Reading a nanobody interface, edit by edit

The starting design is a nanobody modelled against a DUF1120 domain-containing protein, where it rests on the target's loops.

Target: MKLRILLAWACAMAPLAGYAQVPSFKVAVQGELKPAACTMQVSEQGSFNYGKLKLKDLNKDTYTLLPVLERELRISCEARTKVALTASDPNAGLVPFKDPIVFFGGHGKSWSSSRQYGLRNEAGRAIGSWALMLVPGFTVDGQATDSIYSGDNGKSWDPSVGNFFHDDGSLETWGLPGLKEPAFGSVFQGTMRVQVALDRIAQLGVSTEVPFSGGAVLTLVYL

Starting nanobody: EVQLVESGGRLVRTGGSLRLSCAASGRTSGVVVMGWFRQAPGKEREVVAAINWSGGYAWHADFVKGRFTISRDNAKNTVYLQMNSLKPEDTAVYYCAALVINEHGFYSPYWGQGTQVTVSS

Computed backbone of the complex, before any changes:
């Protein structure tokens, strides 16, 4: 049996030097600052599924807006903080419409084709567009709020009727009623809406069903 | 199913005012939104203003804010566009439009014939 342990034994015998050997004691203040962690949950895991659509329900000579679909959004933070949301479109530019479309019964700012989310079929062809919003009355720690947004990376905030997501770098958040600054909170909660517009039937390339997909990446921004 | 008839388009001078009207008729119970679009020669159609029928929320494009006001008269199924401080850039055909929801929750757009607005120097 080889005795390789003897070299480590000599190091363990060294005395610890007393750092309290002078008449005074040093007081050290140490710590680590960490940002509050937040998690985001969307009901149905953020899946919005229109199922199988029948061509007879679609318009032949113009676009068709599908029913609005809703999900619950909840942001939970370990401590009270200020957060915003921003969104990006992995299918940016896959919009077949040149004219503006009014989504959500006229509440939205989704007017021009450049502000709409892309929608594609399995072959990657643009066959429609869609829009994303949060309904007015999002709560922060159970308190009703006003929707506010920033086009200048959080330097100033403007009120809106709900939160609208465009792939333009804008930030969306909530202020207490009448205030134009982000609220502090631990739980941010409310309703998310999507609505799809499909192109006219001749542009869809199918006879009995319309397989399509789109998506958005929602990013939490700590303020 | 829904017919939209615009009226009130005419020639006006810069700085003048004009009121457009659009009456909806036919199967109007499913109307969700009414609004105004415009199209100048050689340009794409753009939204000017819209109003949600049930809640009365009005929206105006940035290029007309402070100058144009959309309103409605539910009893007459009519929407109005009050146009003030008119500029030559406002010269276009103005279209009334409606979104109508059916019993299955699908929406269809309907358009009027258009009314010409011309703003001269």
């Amino acid at each position: 049996m080889k005795l390789r342990i003897l070299l480590a034994w000599a190091c363990a015998m060294a005395p610890l030097a007393g750092y309290a050997q002078v008449p005074s004691f040093k007081v050290a203040v140490q710590g680590e600052l960490k940002p509050a962690a937040c998690t985001m949950q969307v009901s149905e895991q953020g899946s919005f599924n229109y199922g199988k659509l029948k061509l007879k329900d679609l318009n032949k000579d113009t676009y068709t807006l599908l029913p609005v679909l809703e999900r619950e959004l909840r942001i939970s933070c370990e401590a009270r903080t200020k957060v915003a949301l921003t969104a990006s479109d992995p299918n940016a530019g896959l919009v077949p419409f040149k004219d503006p479309i009014v989504f959500f019964g006229g509440h939205g700012k989704s007017w021009s084709s450049s502000r709409q989310y892309g929608l594609r079929n399995e072959a990657g062809r643009a066959i429609g567009s869609w829009a994303l919003m949060l309904v007015p009355g999002f709560t922060v720690d159970g308190q009703a709020t006003d929707s506010i947004y920033s086009g200048d990376n959080g330097k100033s905030w403007d009120p809106s009727v709900g939160n609208f997501f465009h792939d333009d770098g804008s930030l969306e958040t909530w202020g207490l009623p009448g205030l134009k600054e982000p609220a502090f909170g631990s739980v941010f909660q409310g309703t998310m809406r999507v609505q799809v517009a499909l192109d006219r039937i001749a542009q869809l390339g199918v006879s009995t069903e319309v397989p399509f997909s789109g998506g958005a990446v929602l990013t939490l921004v700590y303020l | 199913e829904v017919q939209l008839v615009e009226s009130g388009g005419r020639l006006v001078r810069t700085g003048g005012s004009l009121r457009l009207s659009c009456a909806a008729s036919g199967r109007t119970s499913g109307v969700v939104v009414m609004g105004w679009f415009r199209q100048a020669p050689g340009k794409e159609r753009e939204v000017v203003a819209a109003i949600n029928w049930s809640g009365g929320y009005a929206w105006h494009a940035d290029f007309v804010k402070g100058r144009f006001t959309i309103s409605r008269d539910n009893a007459k199924n009519t929407v109005y566009l009050q146009m003030n401080s008119l500029k030559p850039e406002d010269t276009a055909v103005y279209y009334c439009a409606a979104l109508v929801i059916n019993e299955h929750g699908f929406y269809s757009p309907y358009w009027g014939q258009g009314t010409q607005v011309t703003v001269s120097s």

Numbering runs sequentially along each chain, not by an antibody scheme. In the nanobody's CDR3, Phe106 nestles among target Leu53, Asp57, Thr64, Leu66 and Pro67, with Tyr107, Ser108 and Pro109 touching the same stretch. CDR1 and CDR2 meet target Gly105 and His107, while framework Val47 leans on target Pro100. All structures and outcomes here are computed predictions, untested by experiment.

Each trial edits the parent, the best design so far. Trial 1 is Val33Trp/Tyr107Leu/Ser108Thr. Val33 touches target Gly105, Tyr107 pairs backbones with target Leu65, and Ser108 hydrogen-bonds to target Asn59. Is the variant predicted to improve on the parent?

Result: No, a large step backward. No reliable pose emerges, so contacts cannot say which edit is responsible.

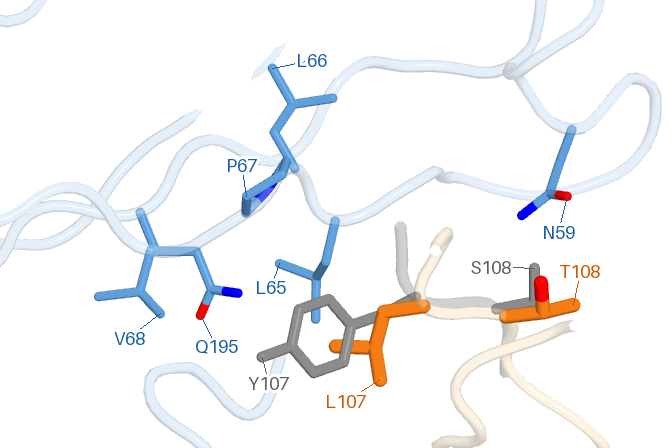
Tyr107Leu/Ser108Thr on the parent's pose, with old side chains gray, new ones orange, and target residues, including Asn59 and Leu65, blue. Dashes in these pictures mark polar contacts in a single prediction; some don't hold up in repeat predictions, and the text doesn't count them.

Trial 2 is Asn52Ser/Gly105Arg/Pro109Asp. Asn52 hydrogen-bonds to the target's Gly105 backbone, the nanobody's own Gly105 grazes target Leu66 and Pro67, and Pro109 rests on target Thr62 and Tyr63. What's the binding verdict?

Result: Unfavorable, with much weaker predicted binding. The nanobody's placement is uncertain, and the edits' effects cannot be separated.

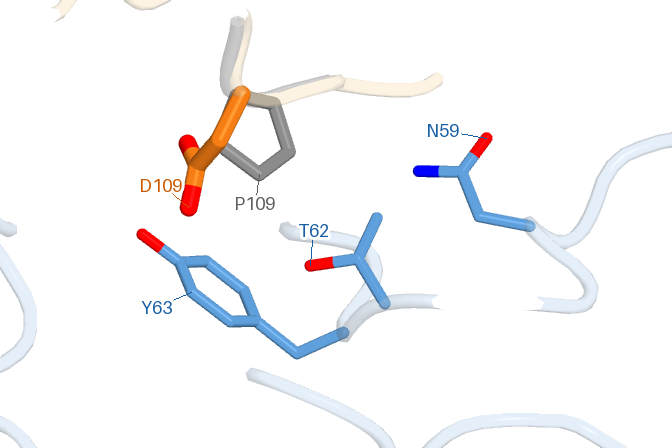
Pro109Asp on the parent's pose, near target Thr62 and Tyr63.

Trial 3, Phe106Val, shrinks the side chain lying between target Leu53 and Leu66. What's the verdict?

Result: Unfavorable, with binding expected to fall sharply. No dependable pose remains. Valine probably cannot fill the space the ring occupies.

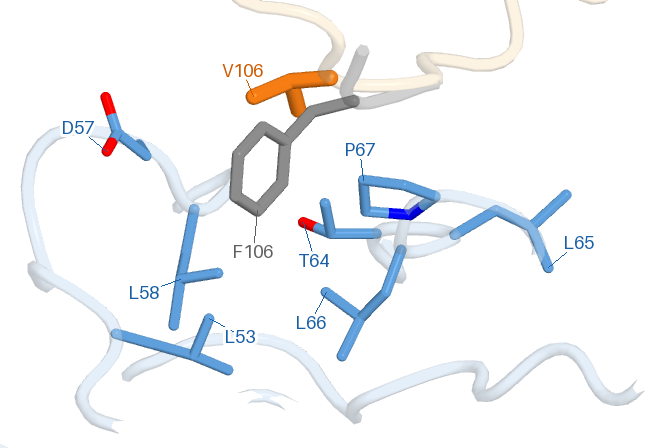
Phe106Val on the parent's pose, among target Leu53, Thr64 and Leu66.

Trial 4, Val33Trp/Tyr107Phe, changes the residues against target Gly105 and Leu65. How would you characterize its effect?

Result: Predicted binding suffers badly, and the pose is unresolved. Tryptophan may crowd the target's backbone, though neither edit is tested alone.

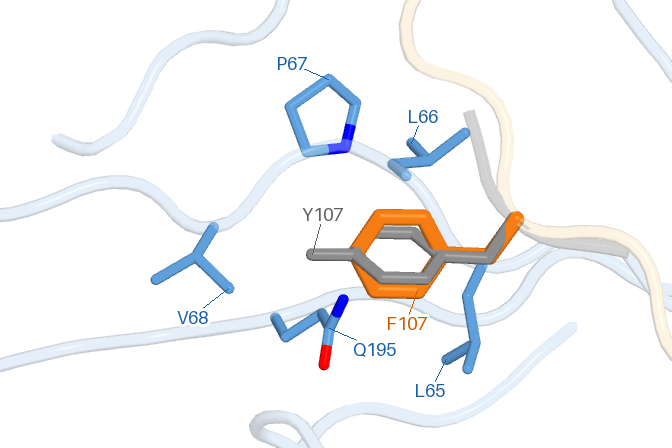
Tyr107Phe on the parent's pose, beside target Leu65 and Leu66.

Trial 5, Asn52Glu/Phe106Arg/Tyr107Glu, puts charges at positions contacting target Gly105, Leu53 and Leu65, respectively. Is an improvement predicted?

Result: No, a long step backward, without a trustworthy pose. Burying charge against leucines is one plausible cost.

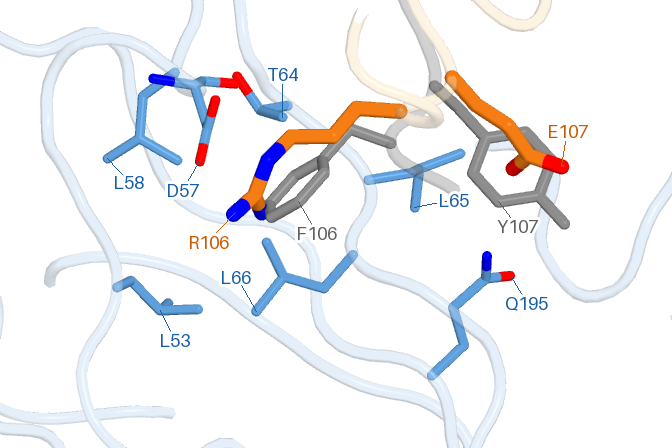
Phe106Arg/Tyr107Glu on the parent's pose, near target Leu53, Asp57 and Leu65.

Trial 6, Gly105His/Phe106Lys/Pro109Gln, alters CDR3 where it brushes target Pro67 and presses on target Leu66 and Tyr63. What's the binding verdict?

Result: Unfavorable, with far weaker computed binding and no clear placement. Losing the Phe106 ring could suffice, but the other edits may contribute.

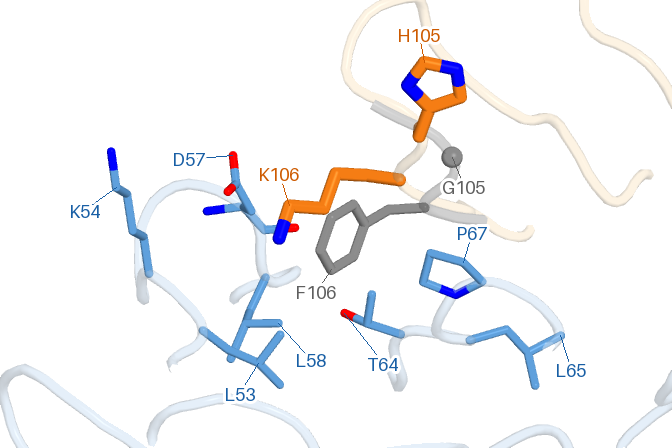
Gly105His/Phe106Lys on the parent's pose, near target Leu53, Asp57 and Pro67.

Trial 7, Phe106Tyr, adds a hydroxyl to the ring beside target Leu53 and Asp57. What's the verdict?

Result: Unfavorable, with a steep predicted loss and no settled pose. The site seems to lack room or a polar partner for the hydroxyl.

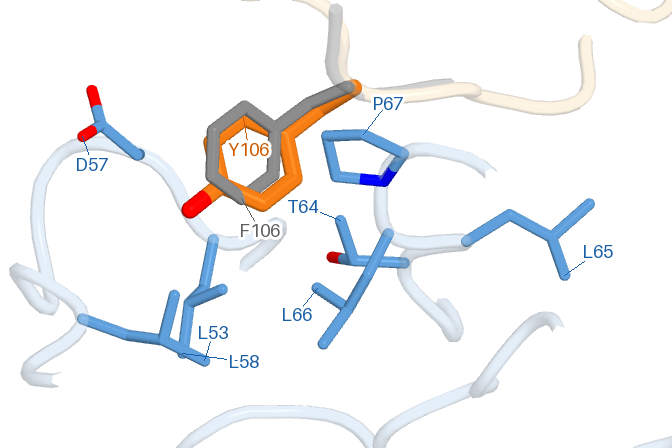
Phe106Tyr on the parent's pose, among target Leu53, Asp57 and Leu58.

Trial 8, Val32Lys/Val33Ile/Asn52Glu, changes residues that all meet target Gly105, Val32 only faintly. What is the effect?

Result: Modelled binding suffers greatly. With the pose uncertain, contacts offer no explanation.

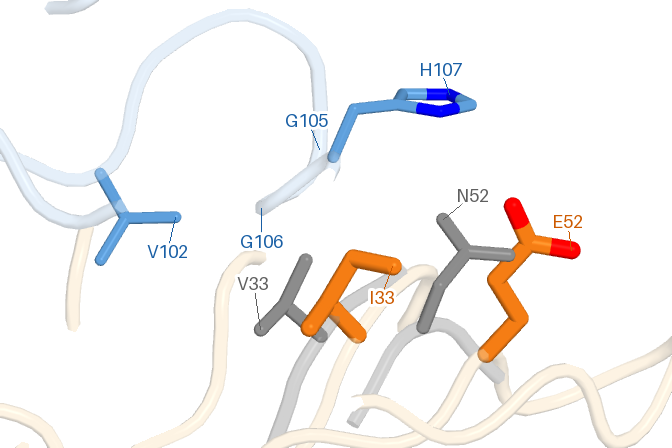
Val33Ile/Asn52Glu near target Gly105 and His107.

Trial 9, Val33Ile/Tyr57Thr, enlarges the side chain on target Gly105 and removes the ring on target His107. Is this predicted to beat the parent?

Result: No, it falls far behind and lacks a reliable pose. Crowding, lost packing or both could be responsible.

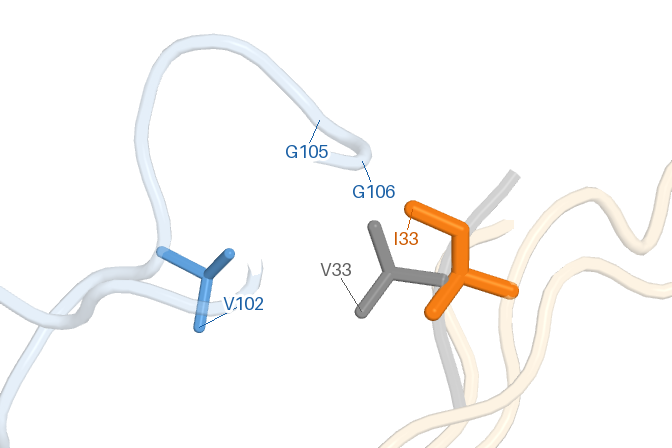
Val33Ile near target Val102 and Gly105.

Trial 10, Tyr107Asp, replaces the ring lying against target Leu65. What's the binding verdict?

Result: Unfavorable, with much weaker expected binding and no convincing placement. Short, charged aspartate probably makes a poor neighbor for leucine.

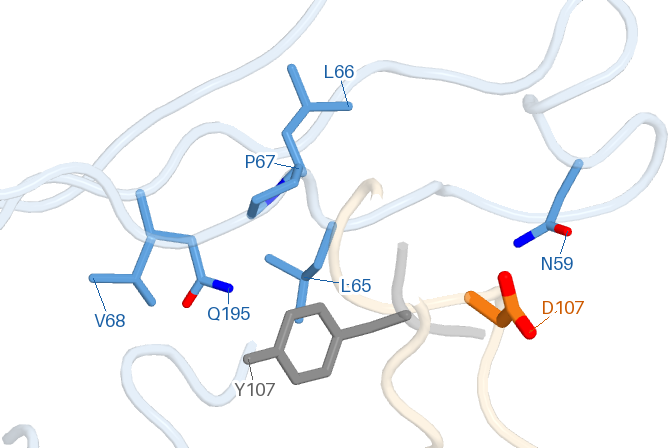
Tyr107Asp on the parent's pose, beside target Leu65 and Leu66.

Trial 11, Val32Tyr, enlarges a CDR1 residue that only skims target Gly105. What's the verdict?

Result: Favorable, as predicted binding improves. Tyr32 lies against target Gly105 and hydrogen-bonds to its backbone. Tyr57 gains packing on target Gly106 and a hydrogen bond to the target's Gly108 backbone, while Leu99 reaches target Tyr63. Tyrosine likely spans a gap that valine cannot. This variant becomes the parent.

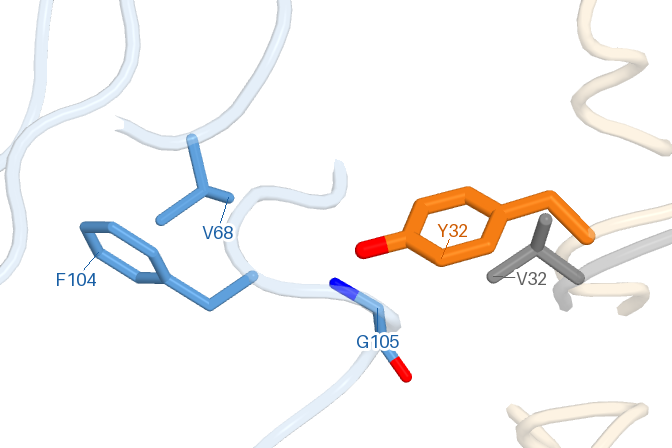
Val32Tyr near target Phe104 and Gly105.

Trial 12, Asn52His, swaps the amide bonded to the target's Gly105 backbone for a ring. How does binding respond?

Result: It suffers heavily in the prediction. His52 keeps the bond and adds packing there, but Tyr57 leaves target Gly106 and Leu99 leaves target Tyr63. These modest changes do not readily explain so large a drop.

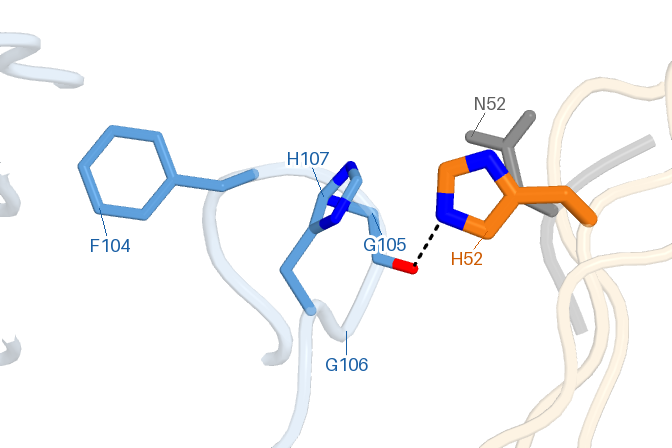
Asn52His near target Gly105 and His107.

Trial 13, Ser108Leu, replaces the serine that hydrogen-bonds to target Asn59. Is an improvement predicted?

Result: No, a major step backward, with no dependable pose. Leucine's side chain cannot hydrogen-bond and may be too bulky here.

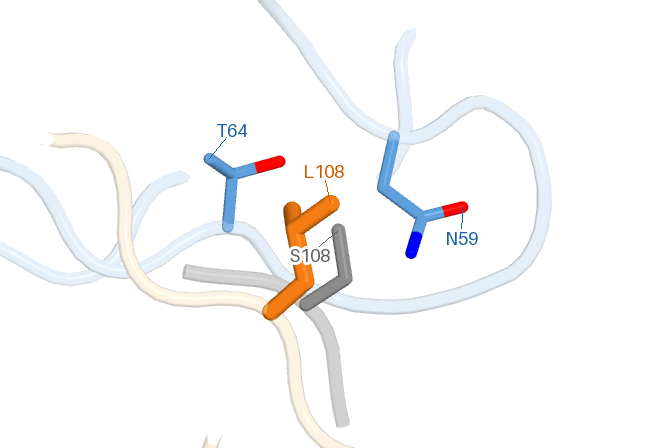
Ser108Leu near target Asn59 and Thr64.

Trial 14 is Gly55Ser/Tyr107Met. Gly55 in CDR2 has no lasting contact, while Tyr107 now rests on target Leu65 and Leu66. What's the binding verdict?

Result: Favorable, with stronger predicted binding. Ser55 grazes target His107, and Met107 keeps the backbone bond and packing with target Leu65, suggesting that a ring is unnecessary. Tyr57 loses its bond to target Gly108 and Leu99 its contact with target Tyr63, so the gain has no obvious source. Both edits carry forward.

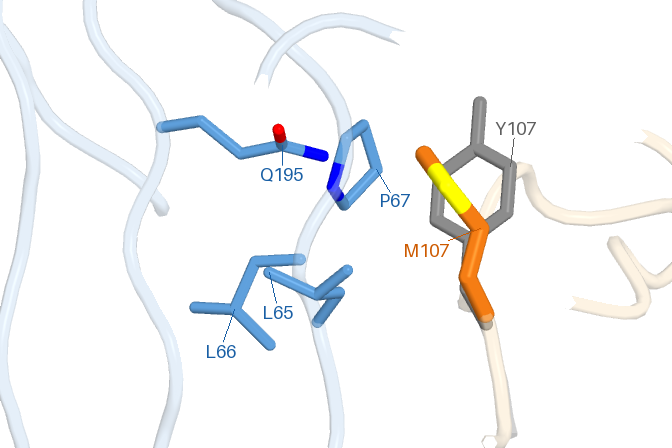
Tyr107Met beside target Leu65 and Leu66.

Trial 15 is Asn52Glu/Tyr57Thr/Phe106Leu. Asn52 bonds to target Gly105, Tyr57 covers target Gly106, His107 and Val161, and Phe106 fills the site around target Leu53. What's the verdict?

Result: Unfavorable, with far weaker modelled binding. The pose shifts, Glu52 and Thr57 find no steady partners, and Leu106 misses target Leu53, Leu58 and Pro67. Tyr32 loses its packing on target Gly105, and Phe37 and Val47 leave target Pro100. Val47 now meets target Lys109 and Trp59 meets target His107, apparently too little to offset the lost packing.

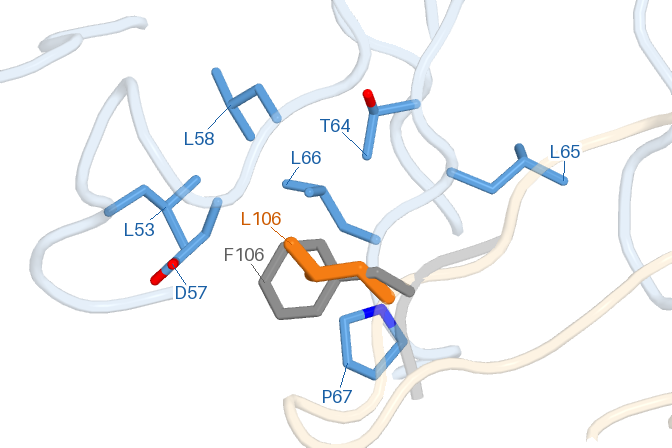
Phe106Leu among target Leu53, Asp57, Thr64 and Leu66.

Trial 16 is Asn52Glu/Trp59Ser/Met107Ile. Asn52 bonds to target Gly105, Trp59 brushes target Gly106 and Gly108, and Met107 holds target Leu65. How would you characterize the effect?

Result: Predicted binding improves, and the edits are kept. Glu52 hydrogen-bonds to target His107. Ser59 bonds to the target's Gly106 backbone and touches target Trp111, while Ile107 preserves the hold on target Leu65. Framework Asp62 gains a salt bridge with target Lys109, and Tyr32 trades packing on target Gly105 for a bond to its backbone. Leu99 loses target Leu65, and Phe106 loses target Pro67. The smaller residue at 59 may let CDR2 settle closer, though no edit is isolated.

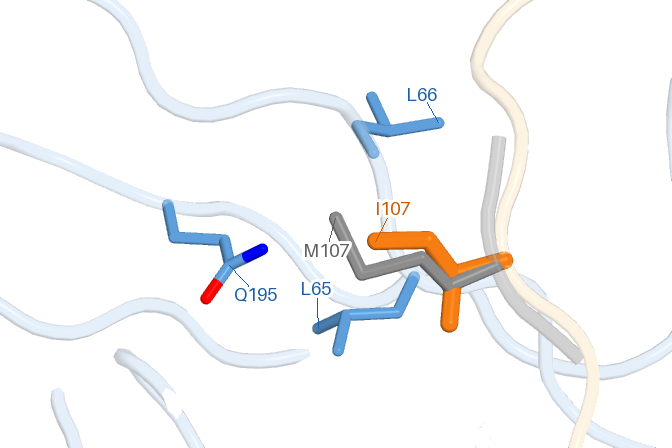
Met107Ile beside target Leu65, Leu66 and Gln195.

The best design overall carries Val32Tyr/Asn52Glu/Gly55Ser/Trp59Ser/Tyr107Ile. It ranks far above the start, with a confidently predicted interface.

Its sequence: EVQLVESGGRLVRTGGSLRLSCAASGRTSGVYVMGWFRQAPGKEREVVAAIEWSSGYASHADFVKGRFTISRDNAKNTVYLQMNSLKPEDTAVYYCAALVINEHGFISPYWGQGTQVTVSS

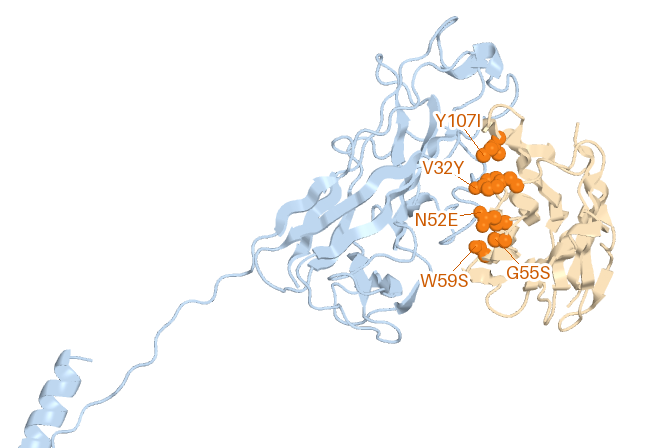
The whole final complex, with the target pale blue, the nanobody pale orange, and side chains that differ from the start as orange spheres.

What does this target want? In the nanobody's CDR3, the predictions favor phenylalanine at 106, where both valine and tyrosine fare badly. They favor a hydrophobic side chain such as isoleucine or methionine at 107, with its backbone paired to target Leu65, and a small polar serine at 108 for target Asn59. Pro109 stays against target Thr62 and Tyr63, though it is never changed alone.

Along the target's glycine-rich loop, the predictions favor hydrogen-bonding partners: Tyr32, and Glu52 in company with Ser59, since the other variants carrying Glu52 fare poorly. Val33 and Tyr57 supply packing, while the framework meets target Asp99, Pro100, Lys109 and Trp111. The predictions argue against aspartate at 107, leucine at 108 and histidine at 52 and, less certainly because those edits come in groups, against charge at 106 or extra bulk at 33.